Side-chain swaps in a minibinder against a PqqD family protein

The site on this target, a PqqD family protein from Bradymonadales, posed a mixed chemical problem. It offered a strand edge whose backbone needed hydrogen-bond partners, with hydrophobic and charged side chains interspersed across the neighbouring sheet and helices. A binder had to cover the greasy patches without leaving polar groups buried and unpaired.

Target sequence: MTLTDTQRFIARADLVVEAIDDQIVILDLEGDRCFGLNAQGVLLWQHLRDNHASLVELSDALQQAYAIDAERARADASAFVIALRDAGLIDEQS

Starting minibinder, 63 residues: NNLPPAISQREFPVPPEVMRQFKEIHELFRQGIISREEAQRRIKKVMEENGMHMPPNPPYEKQ

This is the structural model for those sequences.
């Protein structure tokens, strides 16, 4: 499955998010699951919390924060979004 | 050489009793009995007591 530039995603509204230093814990209380994100994941998660975000926006956020090129930023953002979608932590805007 | 992604997400194995504690803490917060800051402190304490360690933060490797 390949994500496109027009697809947008947002974090599920029913997740409980708690800060632990520069990382977060995500509690899926309905599913009895618990996840941790490292600091790079937190950066992308912040863009998914309040508004739908696209791969372009997430890739740009990585490039602004880290010394990586556009190809690496898009690959990493895409892999992260796919992992969150497969885990059932984000929703796609229709 | 493909470099591994620097972004990580980890699912913790959570015993049912620990999940029950998380639910109780969140419910007290929802009811206004404890503050958000107090709920965070209690959740962190439960995680520490149960050996739930956050993933490491390796820096991005430069090309």
């Amino acid at each position: 499955m390949t994500l496109t530039d027009t697809q947008r995603f947002i974090a599920r509204a029913d997740l409980v998010v708690e800060a632990i230093d520069d990382q977060i814990v995500i509690l899926d209380l309905e599913g009895d699951r618990c996840f941790g994100l490292n600091a790079q994941g937190v950066l992308l998660w912040q863009h998914l919390r309040d508004n739908h975000a696209s791969l372009v926006e997430l890739s740009d956020a990585l490039q602004q924060a880290y010394a990586i090129d556009a190809e690496r930023a898009r690959a990493d953002a895409s892999a992260f979004v796919i992992a969150l979608r497969d885990a059932g932590l984000i929703d796609e805007q229709s | 050489n493909n470099l591994p992604p620097a972004i990580s997400q980890r699912e913790f194995p959570v015993p049912p009793e620990v999940m029950r504690q998380f639910k109780e803490i969140h419910e007290l917060f929802r009811q206004g009995i404890i503050s958000r800051e107090e709920a965070q402190r209690r959740i962190k304490k439960v995680m520490e007591e149960n050996g739930m360690h956050m993933p490491p933060n390796p820096p991005y490797e430069k090309q």

Every structure and every effect on binding described here was computed, and none was measured. Each mutant was compared with the parent sequence, meaning the best design up to that point.

Swapping binder Lys23 to Val was predicted to be unfavorable. On the first helix, the lysine had rested against target Leu29 and formed a salt bridge with target Asp32. Valine kept only the hydrophobic contact, so the missing charge pair was the likely cost.

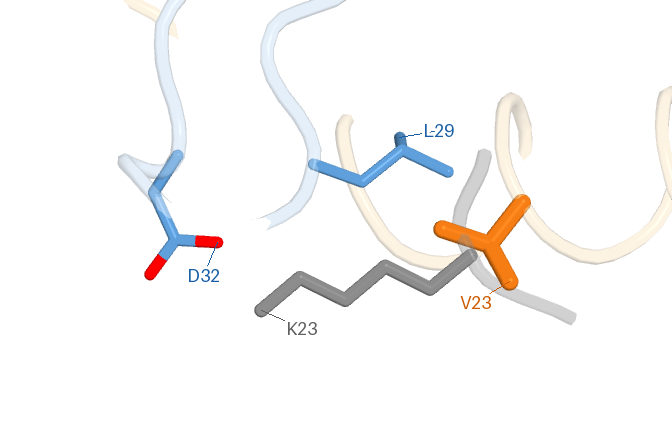
Lys23 to Val beside target Leu29 and Asp32, with the old side chain gray, the new one orange and target residues blue. Throughout, dashed lines are the polar contacts of just the one model drawn; the text follows the consensus of the predictions, so the two can differ.

In a word, the forecast for binder Ile43 to Phe was neutral. From the second helix, isoleucine had touched target Glu18, and the ring also reached Val16 and Leu27. Binder Pro55, however, lost its backbone hydrogen bond to target Gln23, which may have offset the gain. The swap was not kept.

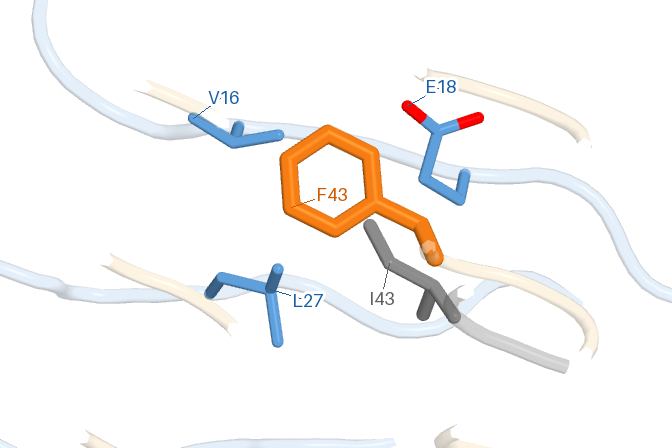
Ile43 to Phe, with target Val16, Glu18 and Leu27.

Binder Lys23 to Leu was modelled as strongly affinity-reducing. Like valine, leucine stayed on target Leu29 and gave up the bridge to Asp32. Binder His26 also came off target Leu29, so a wider disturbance may explain the larger penalty.

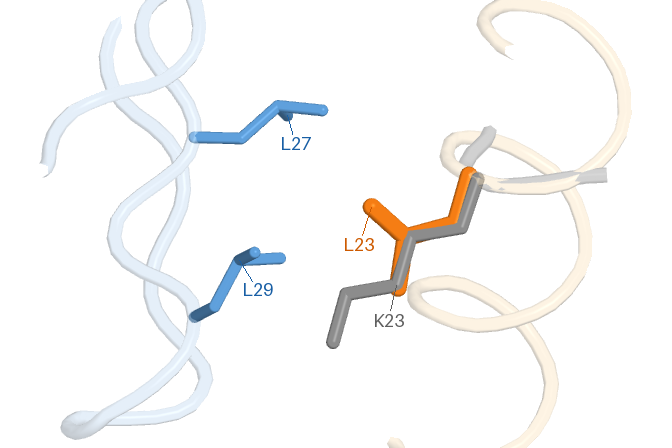
Lys23 to Leu near target Leu27 and Leu29, with the old binder overlaid on the new pose.

With Met19 to Phe and Pro55 to Glu present, the binder's hold was expected to loosen. On the first helix, phenylalanine retained methionine's contacts with target Asp32 and Arg33 and added Leu29 and Cys34. In the C-terminal loop, proline had lain across target Gly36, Leu37 and Asn38 and bonded to Gln23, whereas glutamate found no lasting partner. That loss was a plausible cause, though neither swap was tested alone.

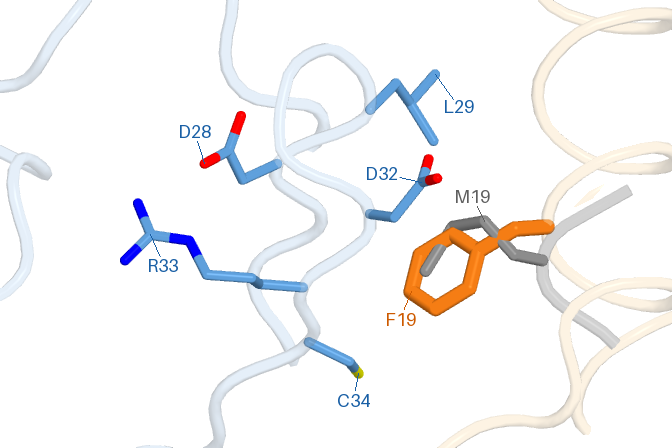
Met19 to Phe, with target Leu29, Asp32, Arg33 and Cys34.

Given Phe12 to Met and Met47 to Lys, the binder was predicted to bind worse. Just past the binder's strand, Met12 preserved the backbone bond to target Cys34 but traded contact with Gly36 for Val25. On the second helix, Met47 had leaned on target Val25, which lysine only grazed. Both a lost ring and a charge near hydrophobic surface could have contributed.

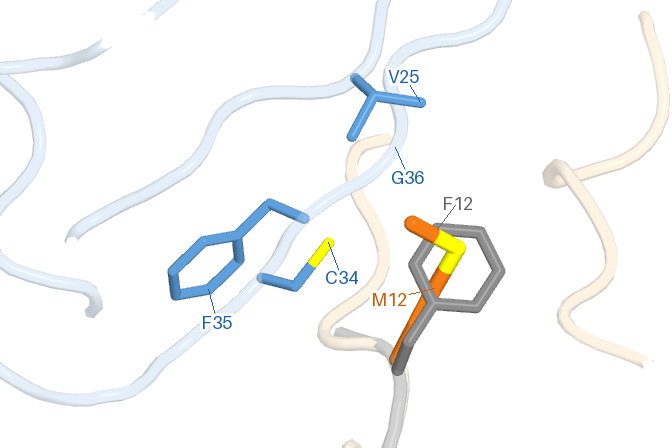
Phe12 to Met, with target Val25, Cys34, Phe35 and Gly36.

Binder Ile7 to Gln with Phe12 to Asn was computed to be highly unfavorable. In the N-terminal loop, Ile7 had nestled against target residues including Leu44, Leu62 and Phe80, while Phe12 had covered target Cys34 through Gly36. Both polar replacements made only glancing contact, and binder Ala6 and Ser8 lost backbone bonds to target Asn38. The strand pairing seemed to fray at both ends.

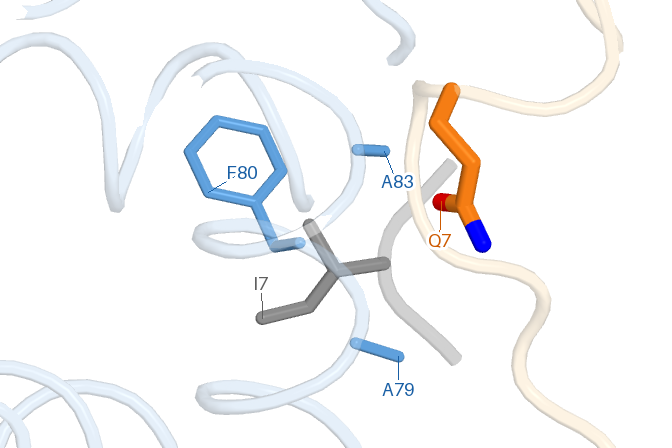
Ile7 to Gln near target Ala79, Phe80 and Ala83, with the old binder overlaid on the new pose.

For binder Asn57 to Val with Tyr60 to Phe, the one-word prediction was worse. Asn57 had hydrogen-bonded to target Asp22, Gln23 and the Ala39 backbone, while valine merely touched Asn38. Phe60 stayed against target Tyr66, Ile68 and Arg72 but lacked the hydroxyl that had bonded to Asp76. Either loss of polar contact in this loop could have been responsible.

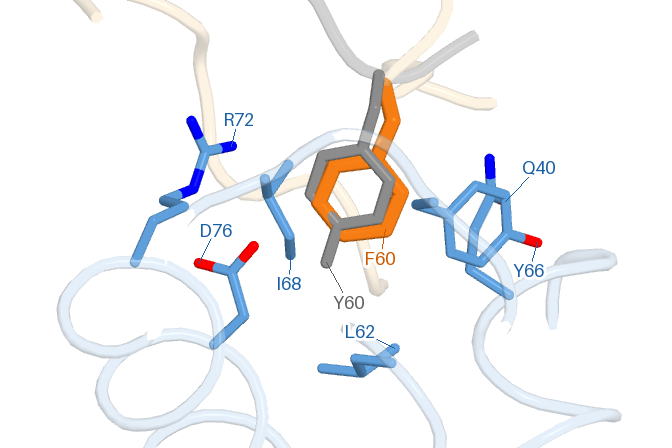
Tyr60 to Phe, with target Tyr66, Ile68, Arg72 and Asp76.

The binder mutant Met54 to Arg was classed as affinity-reducing in the model. This loop methionine had spread over target Ile20, Gln23, Ile24, Val25 and Gly36. Arginine held only Gln23, and a new hydrogen bond there apparently could not repay the lost hydrophobic cover or the bonds that binder Asn57 gave up.

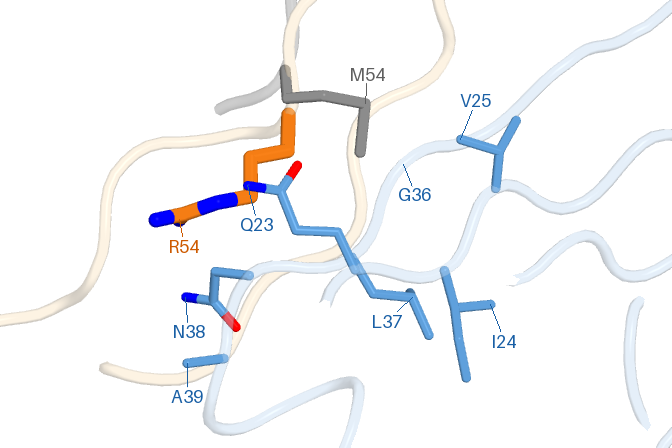
Met54 to Arg, with target Gln23, Ile24, Val25 and Gly36.

With Met19 to Trp and Pro56 to Gln in place, the binder's modelled grip weakened. Tryptophan added target Leu29 and Cys34 to methionine's contacts, while binder Lys23 lost touch with that leucine. Loop position 56 stayed peripheral. Both mutants with a ring at position 19 thus fell behind, which hinted at crowding, although each carried a second swap.

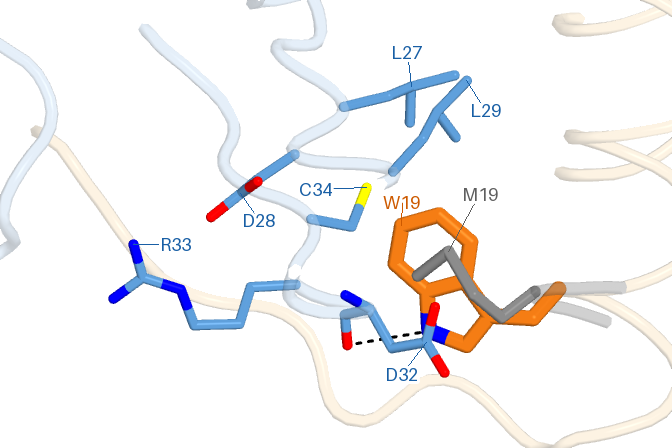
Met19 to Trp, with target Leu29, Asp32, Arg33 and Cys34.

A binder given Phe22 to Tyr was expected to bind less well. Both rings reached from the first helix to target Leu27, so the contacts did not explain the result. One possibility was the cost of partly burying a hydroxyl.

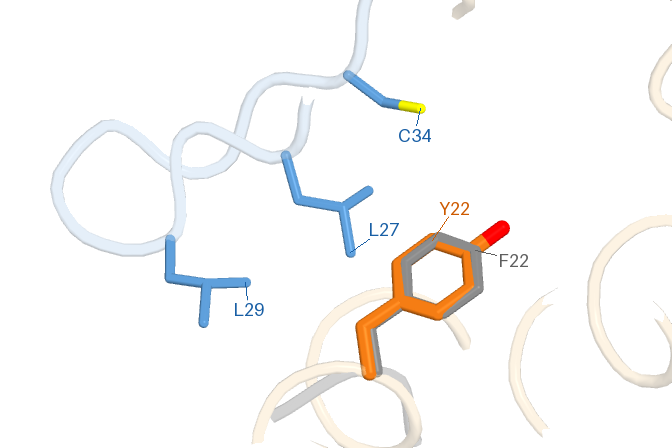
Phe22 to Tyr, with target Leu27, Leu29 and Cys34.

Binder Gln40 to His with Pro59 to Thr came out unfavorable in the prediction. On the second helix, histidine maintained glutamine's hydrogen bond to target Glu18, and neither residue at position 59 engaged the target much. Nearby, binder Asn57 and Pro58 lost hydrogen bonds, suggesting that the proline had helped to shape the loop.

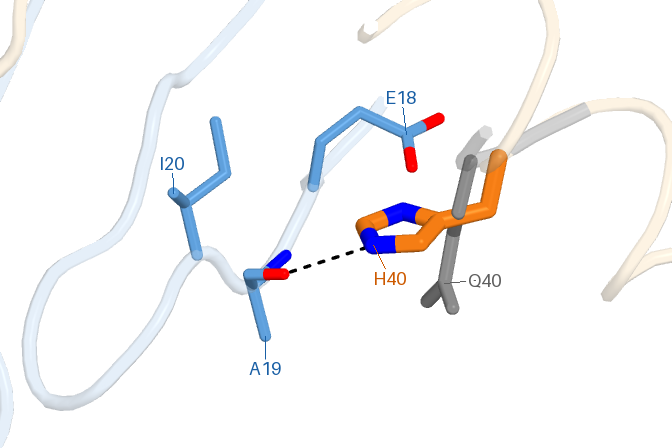
Binder Gln40 to His, with target Glu18, Ala19 and Ile20.

The computed effect of binder Glu11 to Gln was, in short, neutral. Either side chain lay on target Phe35 from the binder's strand, so the charge appeared dispensable. The parent sequence stayed as it was.

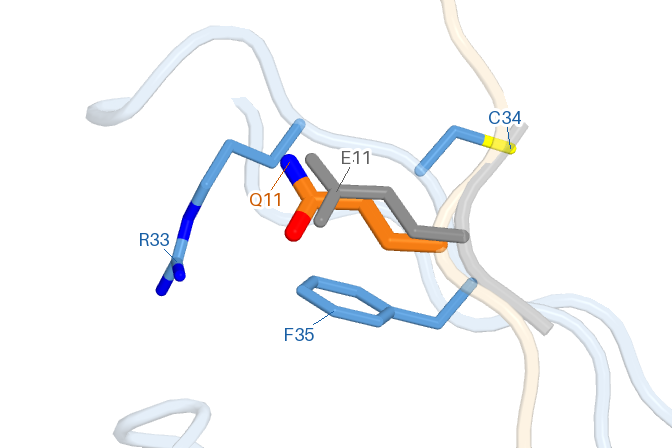
Glu11 to Gln, with target Arg33, Cys34 and Phe35.

Binder Glu11 to Gln with Gln40 to Leu was predicted to be sharply affinity-reducing. The binder could not be placed reliably, so its new contacts were unknown. Since the first swap had been neutral alone, suspicion fell on leucine, which could not replace glutamine's hydrogen bond to target Glu18.

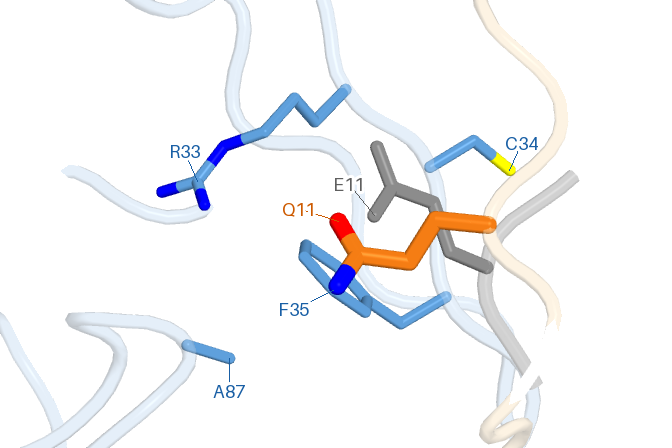
Glu11 to Gln in the double mutant, with target Arg33, Cys34, Phe35 and Ala87.

With Asn57 to Leu present, the binder's hold was forecast to slacken. Leucine settled on target Leu37 and Asn38 and abandoned asparagine's hydrogen bonds, and binder Ser8 lost some of its bonding to target Asn38. As with valine earlier, nonpolar contact seemed a poor substitute here.

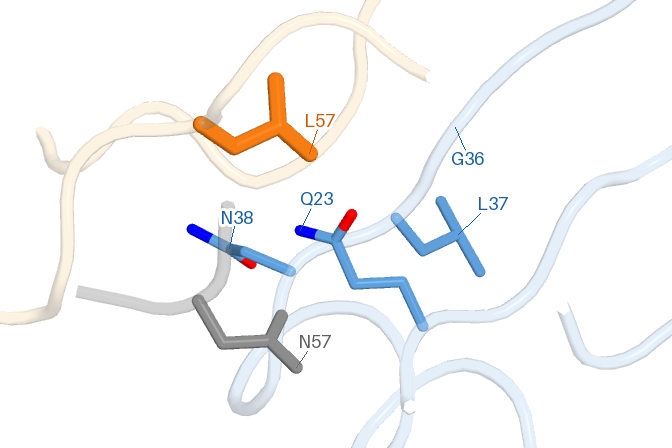
Asn57 to Leu near target Gln23, Leu37 and Asn38, with the old binder overlaid on the new pose.

Given Gln9 to Met, the binder was predicted to bind better. From the binder's strand, glutamine had touched only target Leu37, whereas methionine also reached Phe35, Ala83 and Leu84. A flexible nonpolar chain probably suited this hydrophobic patch between the target's strand and helix. This mutant became the parent sequence.

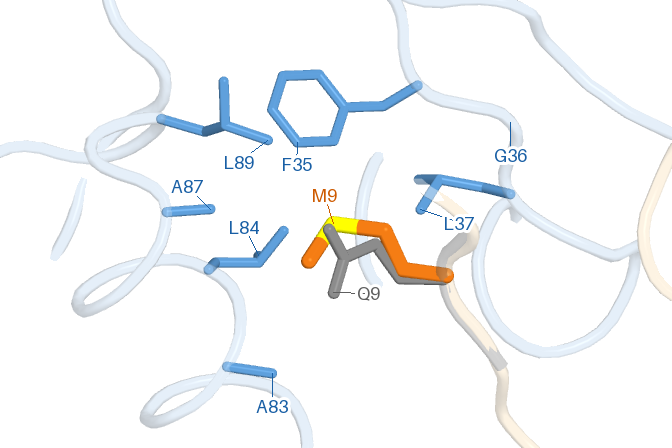
Gln9 to Met, with target Phe35, Leu37, Ala83 and Leu84.

Binder Ile7 to Glu with Pro13 to Asp, added on top of Met9, was computed to be favorable. Glu7 gave up isoleucine's hydrophobic contacts and made a backbone hydrogen bond to target Asn38, while loop position 13 had no stable contact before or after. Binder Leu3 and Pro4 gained backbone bonds to target Arg72, and binder Pro5 met target Ala75. The N-terminal loop may have found a better seat, but neither swap could be credited alone. Both were carried forward.

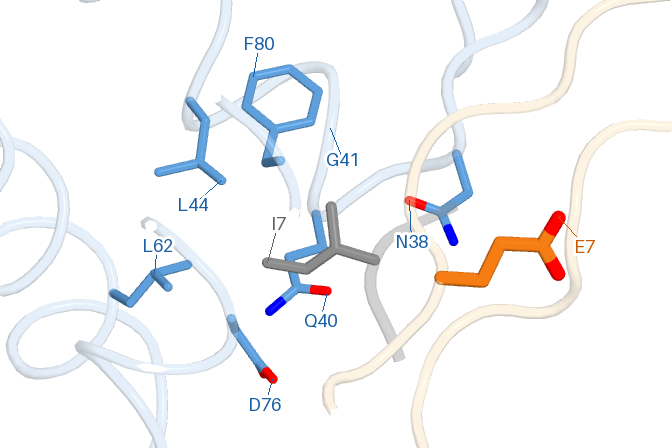
Ile7 to Glu, with target Asn38, Gln40, Leu44, Leu62, Asp76 and Phe80.

The best design of the series combined Ile7 to Glu, Gln9 to Met and Pro13 to Asp. It ranked far above the start in predicted binding, and its interface was modelled with confidence.

Final sequence: NNLPPAESMREFDVPPEVMRQFKEIHELFRQGIISREEAQRRIKKVMEENGMHMPPNPPYEKQ

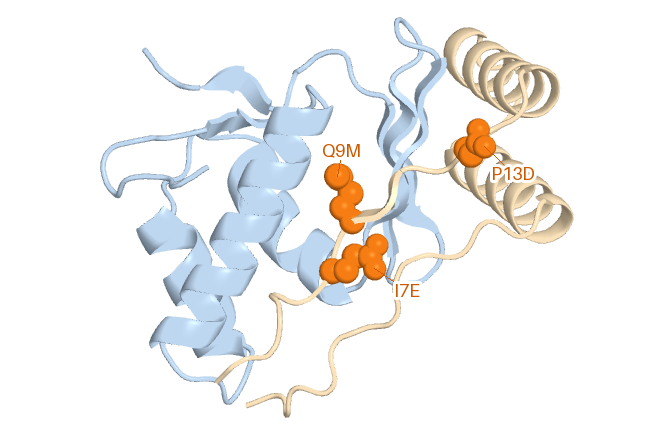
The final complex, with the target pale blue, the binder pale orange and the side chains that differ from the start as orange spheres.

Overall, the predictions favored a binder that paired its backbone at positions 8, 10 and 12 with target Asn38, Gly36 and Cys34. Methionine at binder position 9, facing target Phe35, Leu37, Ala83 and Leu84, was the only gain isolated by a single swap. Hydrophobic side chains were also preferred at binder Phe22 and Met54 and, on the evidence of paired swaps, at Phe12 and Met47. The target's polar groups were best met by polar partners: binder Lys23 for target Asp32, binder Gln40 for target Glu18, binder Asn57 for the target Ala39 backbone and, less certainly, binder Tyr60 for target Asp76.

The binder tolerated Gln11 and Phe43, and Glu7 and Asp13 were favored as a pair alongside Met9. The predictions argued against greasy replacements for the polar partners and against added charge or polarity at positions 12, 22, 47 and 54. More tentatively, they disfavored rings at position 19 and the removal of prolines from the C-terminal loop.